Q: What surface of the target does this binder cover?

A: It covers a helical face and the neighbouring strand of a RelE/ParE family toxin, from a type II toxin-antitoxin system in Pseudonocardiales.

Q: Here is the toxin: MYRVVTYPEASDQIDELPPHLLGDYARALDVLAAAPWDGPPHNANNPDAEVRRWLFGPLGVGQVLYLVLEREREVHVLRVVWLELPDD

And here is the starting binder, a nanobody: QVQLQESGGGLVQPGGSLRLSCAASGSISSKFIVGWYRQTPGNQRELVATITSRGYTDYADSLKGRFTISRENAENTVYLQMNSLKPEDTAIYYCKYWPLIYGPGGGIYWGQGTQVTVSS

Structure prediction before any mutation:
């Protein structure tokens, strides 16, 4: 298991996360704590980079941007963003 | 550090109710997420409900309407009210605390679990 650490910017973003995405976000972090390298690289031109992204929520509207520190066995959550979809 | 203690589990008949408690002690963050999970033998832990330090909640779709997560602001305690219990709700229930901080005390914390058994 990796230790998950939340950067101040991500903490503020998660604090504003819409309630309907909250469960999906929690599940995403469970996966990141177990297998953080399964997420695609943030920069496709550098696929081995430690900065990665993980999609969550309906239609993949949410994204966790995170850093893997393998030596430390840590995942640093850098940003959490999402698209606001119209109610329909 | 943070320690979590679940309580309130037990044996109950189908249709009954239980209230689980997750008491946190130690250095509690002002920003956090708490989740209730459950696990049956041979399966992975399943997320049941979540609540944030701001009081926002979310539930697994299959449990919506039967389970309610809440927190007591003054006591660092999160509750799971389980109503209309069914035999398939039989599991070990765990709470998970997730401080939303960078510094010391960051990470993910789990309780040791409390058994809920729903049986006629």
């Amino acid at each position: 298991m990796y230790r998950v650490v939340t950067y101040p910017e991500a903490s503020d973003q998660i604090d504003e996360l819409p309630p309907h995405l909250l469960g999906d976000y929690a599940r995403a972090l469970d996966v990141l704590a177990a297998a953080p390298w399964d997420g695609p690289p943030h920069n496709a031109n550098n696929p081995d980079a430690e900065v990665r992204r993980w999609l969550f929520g309906p239609l993949g509207v949410g994204q966790v941007l995170y850093l893997v520190l393998e030596r430390e066995r840590e995942v640093h959550v850098l940003r959490v963003v999402w698209l606001e979809l119209p109610d329909d | 550090q943070v320690q979590l203690q679940e309580s309130g589990g037990g044996l109950v008949q189908p249709g009954g109710s239980l209230r689980l408690s997750c008491a946190a002690s130690g250095s509690i963050s002002s920003k956090f997420i708490v989740g209730w999970y459950r696990q049956t033998p041979g399966n992975q832990r399943e997320l049941v409900a979540t609540i944030t330090s701001r009081g926002y909640t979310d539930y697994a779709d299959s449990l919506k309407g039967r389970f309610t997560i809440s927190r007591e602001n003054a006591e660092n305690t999160v509750y799971l009210q389980m109503n209309s219990l069914k035999p398939e709700d039989t599991a070990i229930y765990y709470c998970k605390y997730w401080p939303l901080i960078y510094g010391p005390g960051g990470g993910i914390y789990w309780g040791q679990g409390t058994q809920v058994t729903v049986s006629s």

How should I read the comparisons?

A: Every structure is computed, and each effect comes from comparing predicted interfaces, not from measurement. Numbering runs sequentially along each chain, with no antibody scheme.

Q: The binder's G106, in CDR3, makes a backbone hydrogen bond to target R3. Would G106A hurt how it sticks?

A: No, it is predicted to help, and this variant becomes the current lead. Alanine keeps the bond and also touches target V5, so its methyl group probably adds useful nonpolar contact along the strand.

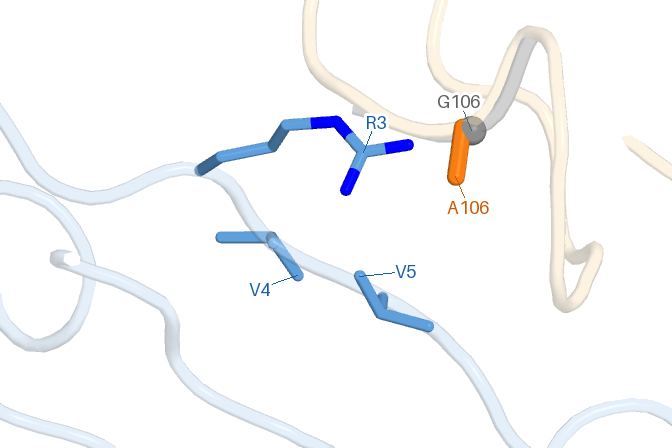
G106A beside target R3, V4 and V5, with the old side chain gray, the new one orange and target residues blue. Dashes in these pictures mark polar contacts in a single prediction; the text counts only contacts that most of the models share.

Q: Y56 in CDR2 rests against target P19. Does the Y56S variant lose affinity?

A: No, it gains predicted affinity and is carried forward. Serine only grazes target P19 and L22. Binder D58 picks up target H20, while binder L100 loses its packing against target S11. Removing the bulky ring may let CDR2 settle more comfortably.

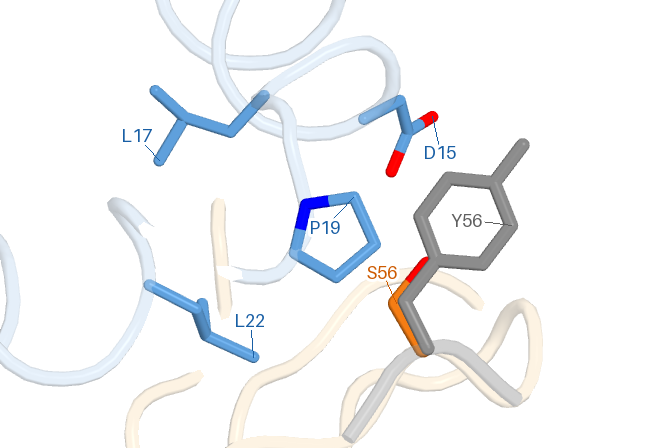
Y56S with target D15, L17, P19 and L22.

Q: I108 in CDR3 leans on target V4. Does binding survive I108Q intact?

A: Yes, and predicted binding improves greatly, making this the current lead. Glutamine hydrogen-bonds to the backbone of target Y2 and V4, and binder L100 gains contact with target T6. A polar residue may simply suit this spot better than isoleucine, whatever those particular bonds contribute.

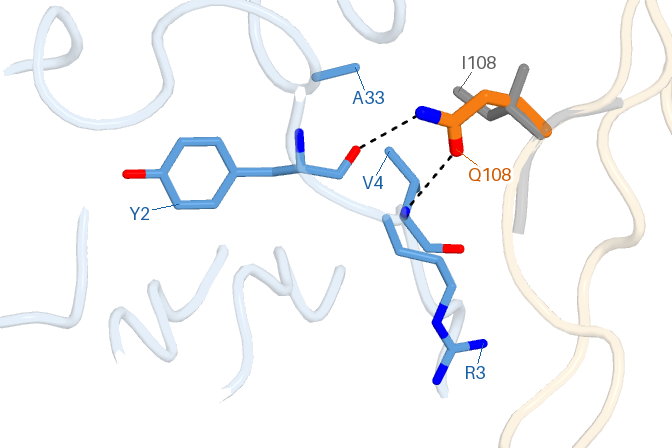
I108Q with target Y2, R3, V4 and A33.

Q: K96 in CDR3 forms a salt bridge with target D30. Is K96L bad news for binding?

A: Yes, modelled binding suffers, so lysine stays. Leucine hardly reaches target D30, although binder D58 gains packing against target G23. The likely cost is leaving the aspartate without its positive partner.

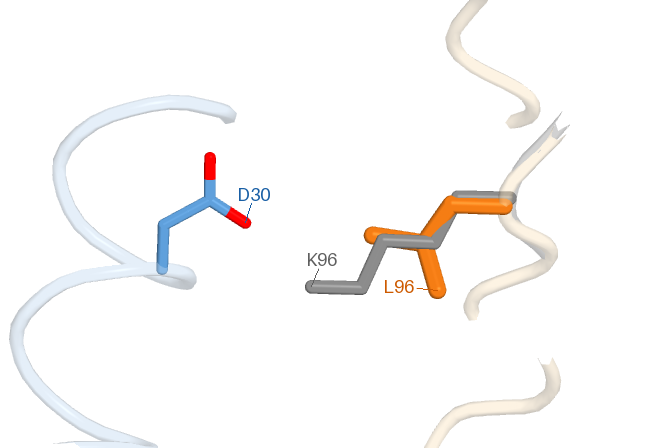
K96L with target D30.

Q: T50 in CDR2 touches target L22. Would ordering T50A give me a better binder?

A: No, an equivalent one is expected, and the current lead stands. Alanine still meets target L22, and binder D58 settles against target G23. The threonine hydroxyl appears dispensable.

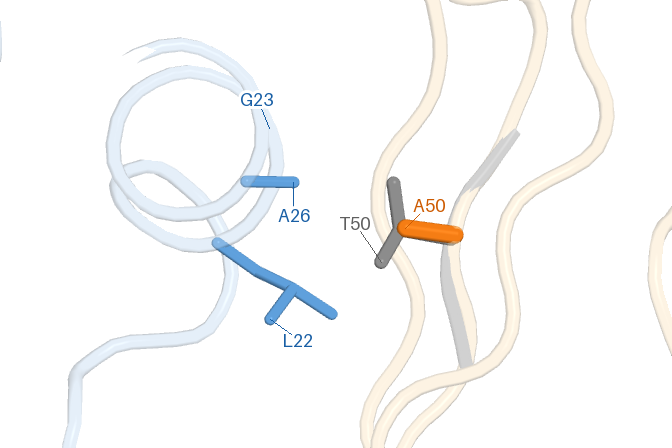
T50A with target L22, G23 and A26.

Q: L100 in CDR3 sits against target T6 and I14, with a backbone hydrogen bond to S11. Does L100F compromise recognition?

A: Yes, predicted recognition is poorer, so leucine stays. Phenylalanine keeps those interactions and adds packing with target S11 and Y25. Binder R54 gains a hydrogen bond to the target's D15 backbone and a salt bridge to its E16, and binder S56 meets target P19. These gains don't explain the loss, though the ring may fit awkwardly.

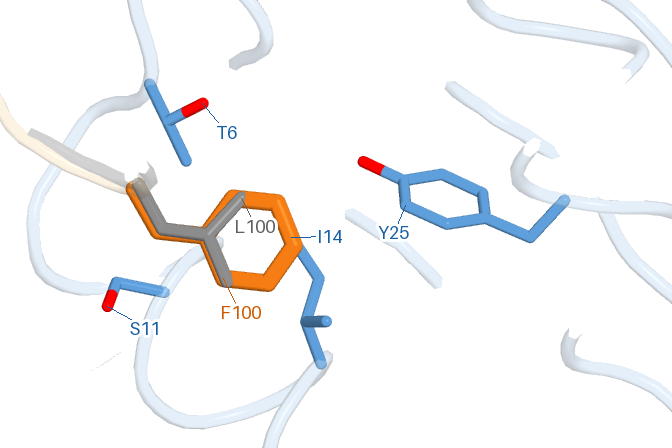
L100F with target T6, S11, I14 and Y25.

Q: Y102 in CDR3 lies against target V5 and Y7 and pairs backbone to backbone with T6. Would Y102H hurt the binder's grip?

A: No, the prediction shows no real effect, and tyrosine is retained. Histidine makes the same contacts, while binder Q108 gains packing with target V4. The backbone pairing may matter more than the side chain.

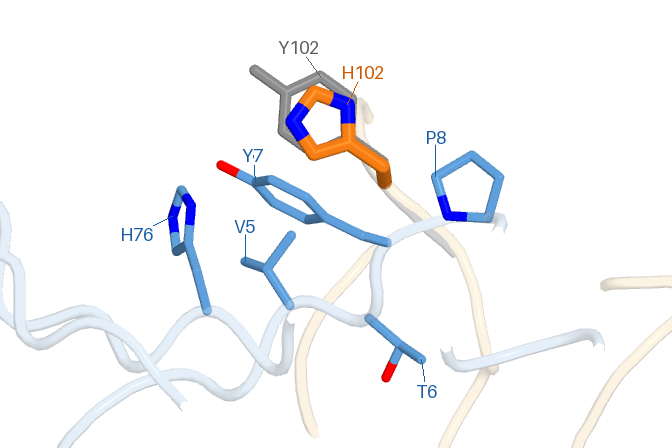
Y102H with target V5, T6, Y7, P8 and H76.

Q: W98 in CDR3 contacts target L29 and D30. Does the W98F variant lose affinity?

A: No, computed affinity is preserved, leaving the current lead in place. Phenylalanine touches target V4 and L29, and binder Q108 also rests against that valine. A smaller aromatic ring seems enough for this largely nonpolar patch.

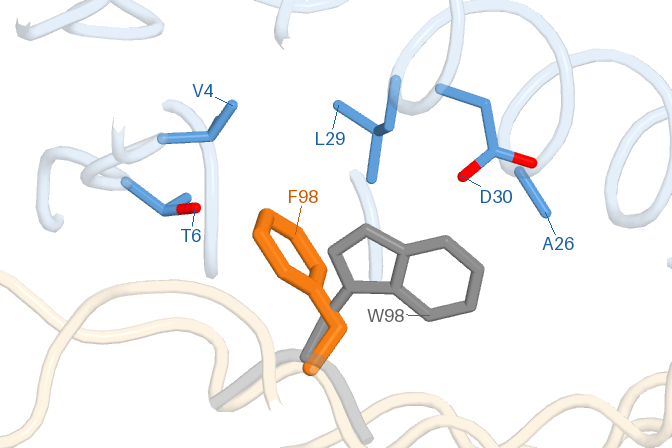
W98F with target V4, T6, A26, L29 and D30.

Q: Back at binder T50, which touches target L22, does binding survive T50W intact?

A: No, it is predicted to weaken sharply, and the mutation is dropped. Tryptophan reaches target L22 and G23, but binder D58 loses contact with target P19 and H20. The large ring probably crowds the site and displaces its neighbour.

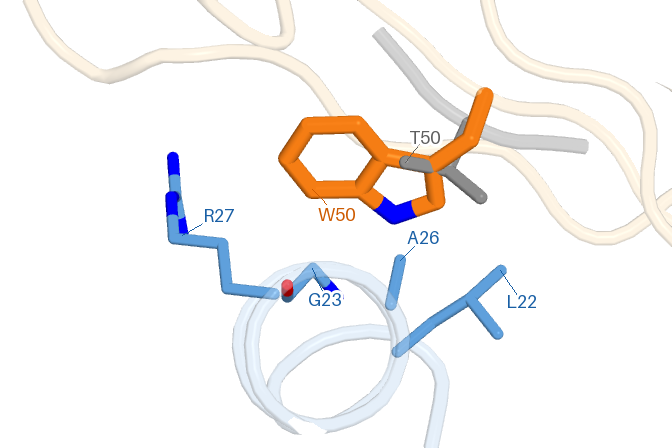
T50W with target L22, G23, A26 and R27.

Q: Binder Q108 hydrogen-bonds to the backbone of target Y2 and V4. Is Q108S bad news?

A: No, it's neutral news for predicted binding, and glutamine stays. Serine has no lasting contact with the target, so glutamine's bonds look dispensable. That suggests the earlier gain came mostly from replacing isoleucine with something polar.

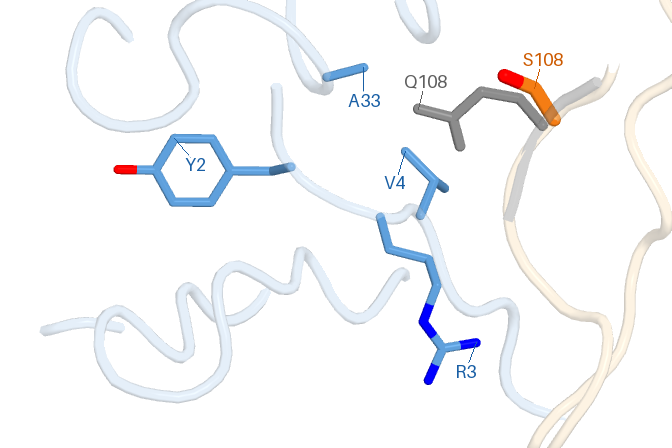
Q108S with target Y2, R3, V4 and A33.

Q: R54 in CDR2 lies against target D15 and forms a salt bridge with it. Would R54Y give me a better binder than I have now?

A: No, it is modelled as equivalent, so arginine remains. Tyrosine stays against target D15 and hydrogen-bonds to it. A neutral donor can apparently stand in for the charge here.

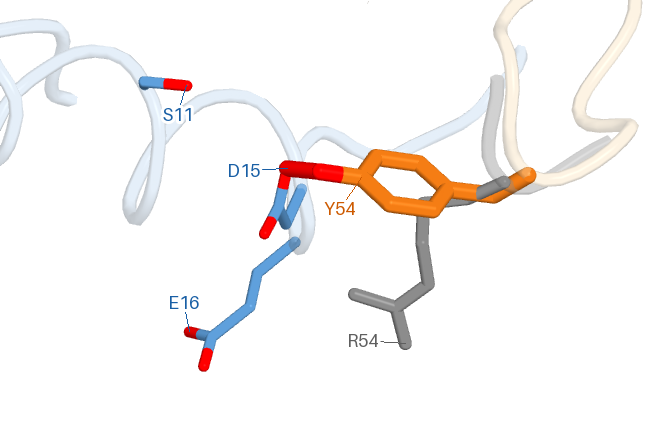
R54Y with target S11, D15 and E16.

Q: D58 in CDR2 touches target P19, H20 and L22 and hydrogen-bonds to the G23 backbone. Does D58L compromise recognition?

A: Yes, severely in the prediction, so aspartate is kept. Leucine still touches target H20 and L22 but loses P19 and the bond to G23. Aspartate is well suited to accepting a hydrogen bond from a backbone amide near the start of a helix. Leucine cannot do that, which probably accounts for the loss.

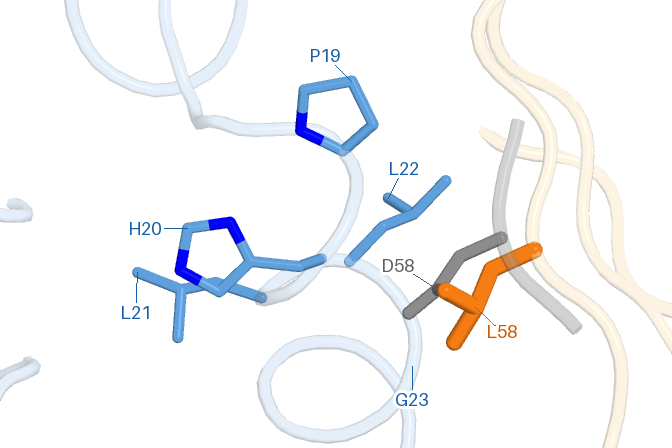
D58L with target P19, H20, L21, L22 and G23.

Q: Binder Y102 contacts target V5 and Y7 and the T6 backbone. Would removing its hydroxyl with Y102F hurt binding?

A: No, no real change is expected, and the current lead holds. Phenylalanine reproduces all those contacts, suggesting the hydroxyl contributes little.

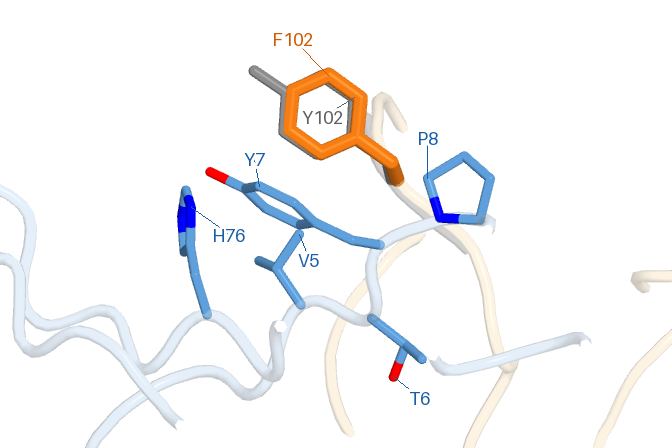
Y102F with target V5, T6, Y7, P8 and H76.

Q: Binder K96 pairs with the charge of target D30. Does the K96A variant lose affinity?

A: Yes, much of the predicted affinity is lost, so lysine stays. Alanine makes no stable target contact. Binder R54 also loses its salt bridge to target D15, and binder Q108 its bonds to target Y2 and V4. As with leucine, the missing charge is the likely cause, and the shorter side chain may unsettle the wider interface too.

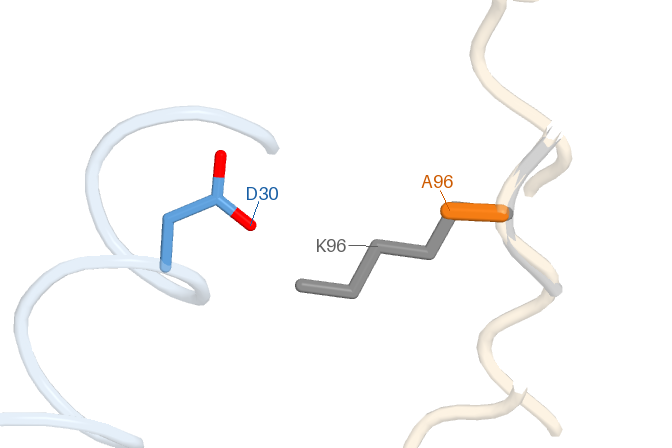
K96A with target D30.

Q: The ring of binder Y102 rests on target V5 and Y7, beside its backbone bond to T6. Does binding survive Y102N intact?

A: Yes, intact as modelled, though without a gain to carry forward. Asparagine keeps the backbone bond and touches target Y7 and P8, giving up V5. Even the ring seems optional while the main chain stays paired.

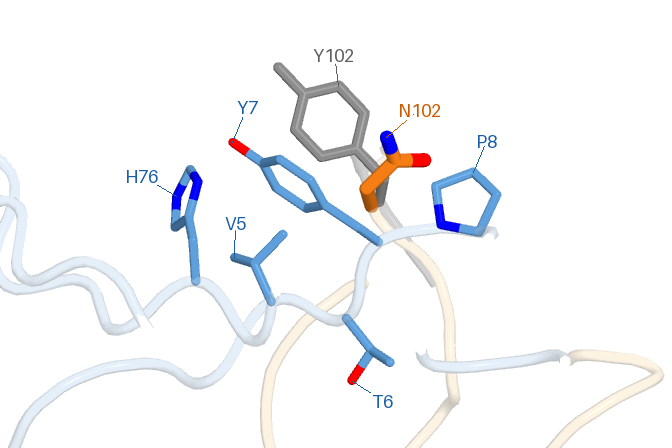
Y102N with target V5, T6, Y7, P8 and H76.

Q: With binder T50 lying against target L22, is T50V bad news for binding?

A: No, the prediction is neutral, and threonine remains. Valine keeps that contact, and binder D58 gains packing with target G23. Taken with alanine and tryptophan, this suggests size matters more here than polarity.

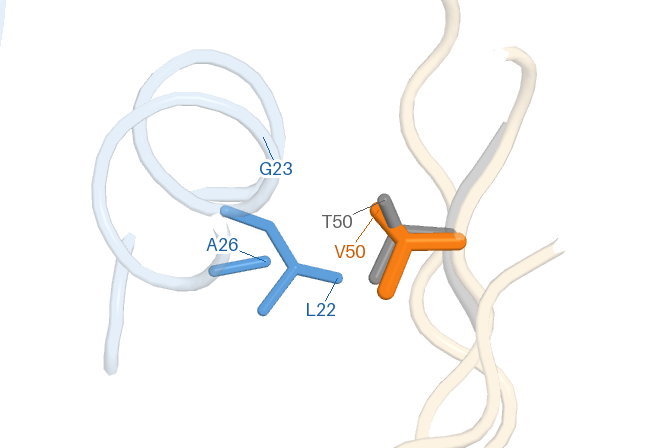
T50V with target L22, G23 and A26.

Q: K31 in CDR1 forms salt bridges with target D12 and D15 and lies against the latter. Would ordering K31R get me a better binder?

A: No, a comparable one is predicted, so the current lead is unchanged. Arginine keeps the bridges, touches target S11 and hydrogen-bonds to its backbone, while binder L100 loses contact with target T6. Either positive side chain seems to satisfy this acidic patch.

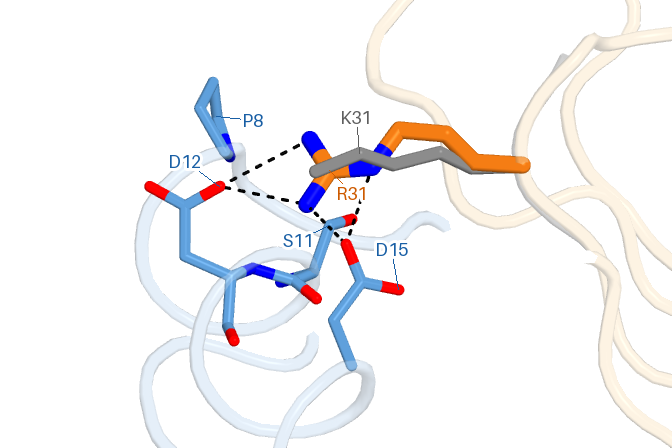
K31R with target P8, S11, D12 and D15.

Q: Which design comes out best overall?

A: The one carrying G106A, Y56S and I108Q. It is predicted to bind far better than the starting nanobody, and its interface is modelled with confidence.

Its sequence is: QVQLQESGGGLVQPGGSLRLSCAASGSISSKFIVGWYRQTPGNQRELVATITSRGSTDYADSLKGRFTISRENAENTVYLQMNSLKPEDTAIYYCKYWPLIYGPGAGQYWGQGTQVTVSS

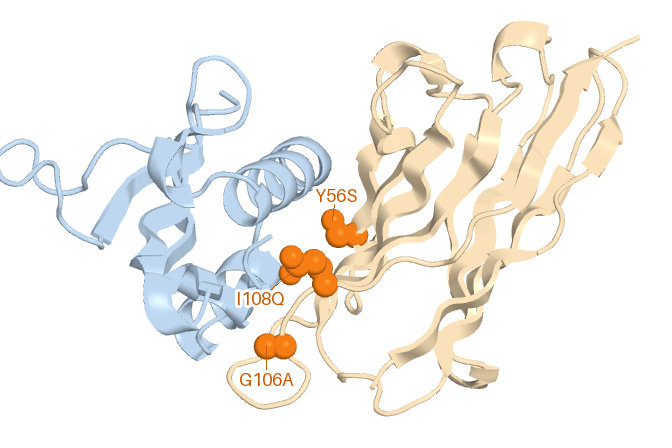
The whole final complex, with the target pale blue, the binder pale orange and the side chains changed by Y56S, G106A and I108Q as orange spheres.

Q: So what does this target want from a binder?

A: The predictions favor a positive charge at binder position 96, facing target D30, and aspartate at 58, bonding to the backbone of target G23. The acidic patch at target D12 and D15 is more flexible, accepting lysine or arginine at binder position 31 and arginine or tyrosine at 54.

Along the target's strand, they favor backbone pairing from binder positions 101, 102 and 107, with considerable freedom in the side chain at 102. Nearby on the binder, alanine is preferred to glycine at 106, and a polar residue to isoleucine at 108. Against the helices, the favored binder has tryptophan or phenylalanine at 98, leucine at 100, and small residues at 50 and 56. Its I33, Y37, L47 and T52 also contact the target, but no variant tests them.

The changes to avoid are nonpolar replacements at binder positions 58 and 96, and bulky rings at 50, 56 and 100. Extra contacts alone are a poor guide, since a larger side chain can touch more of the target and still lower predicted binding.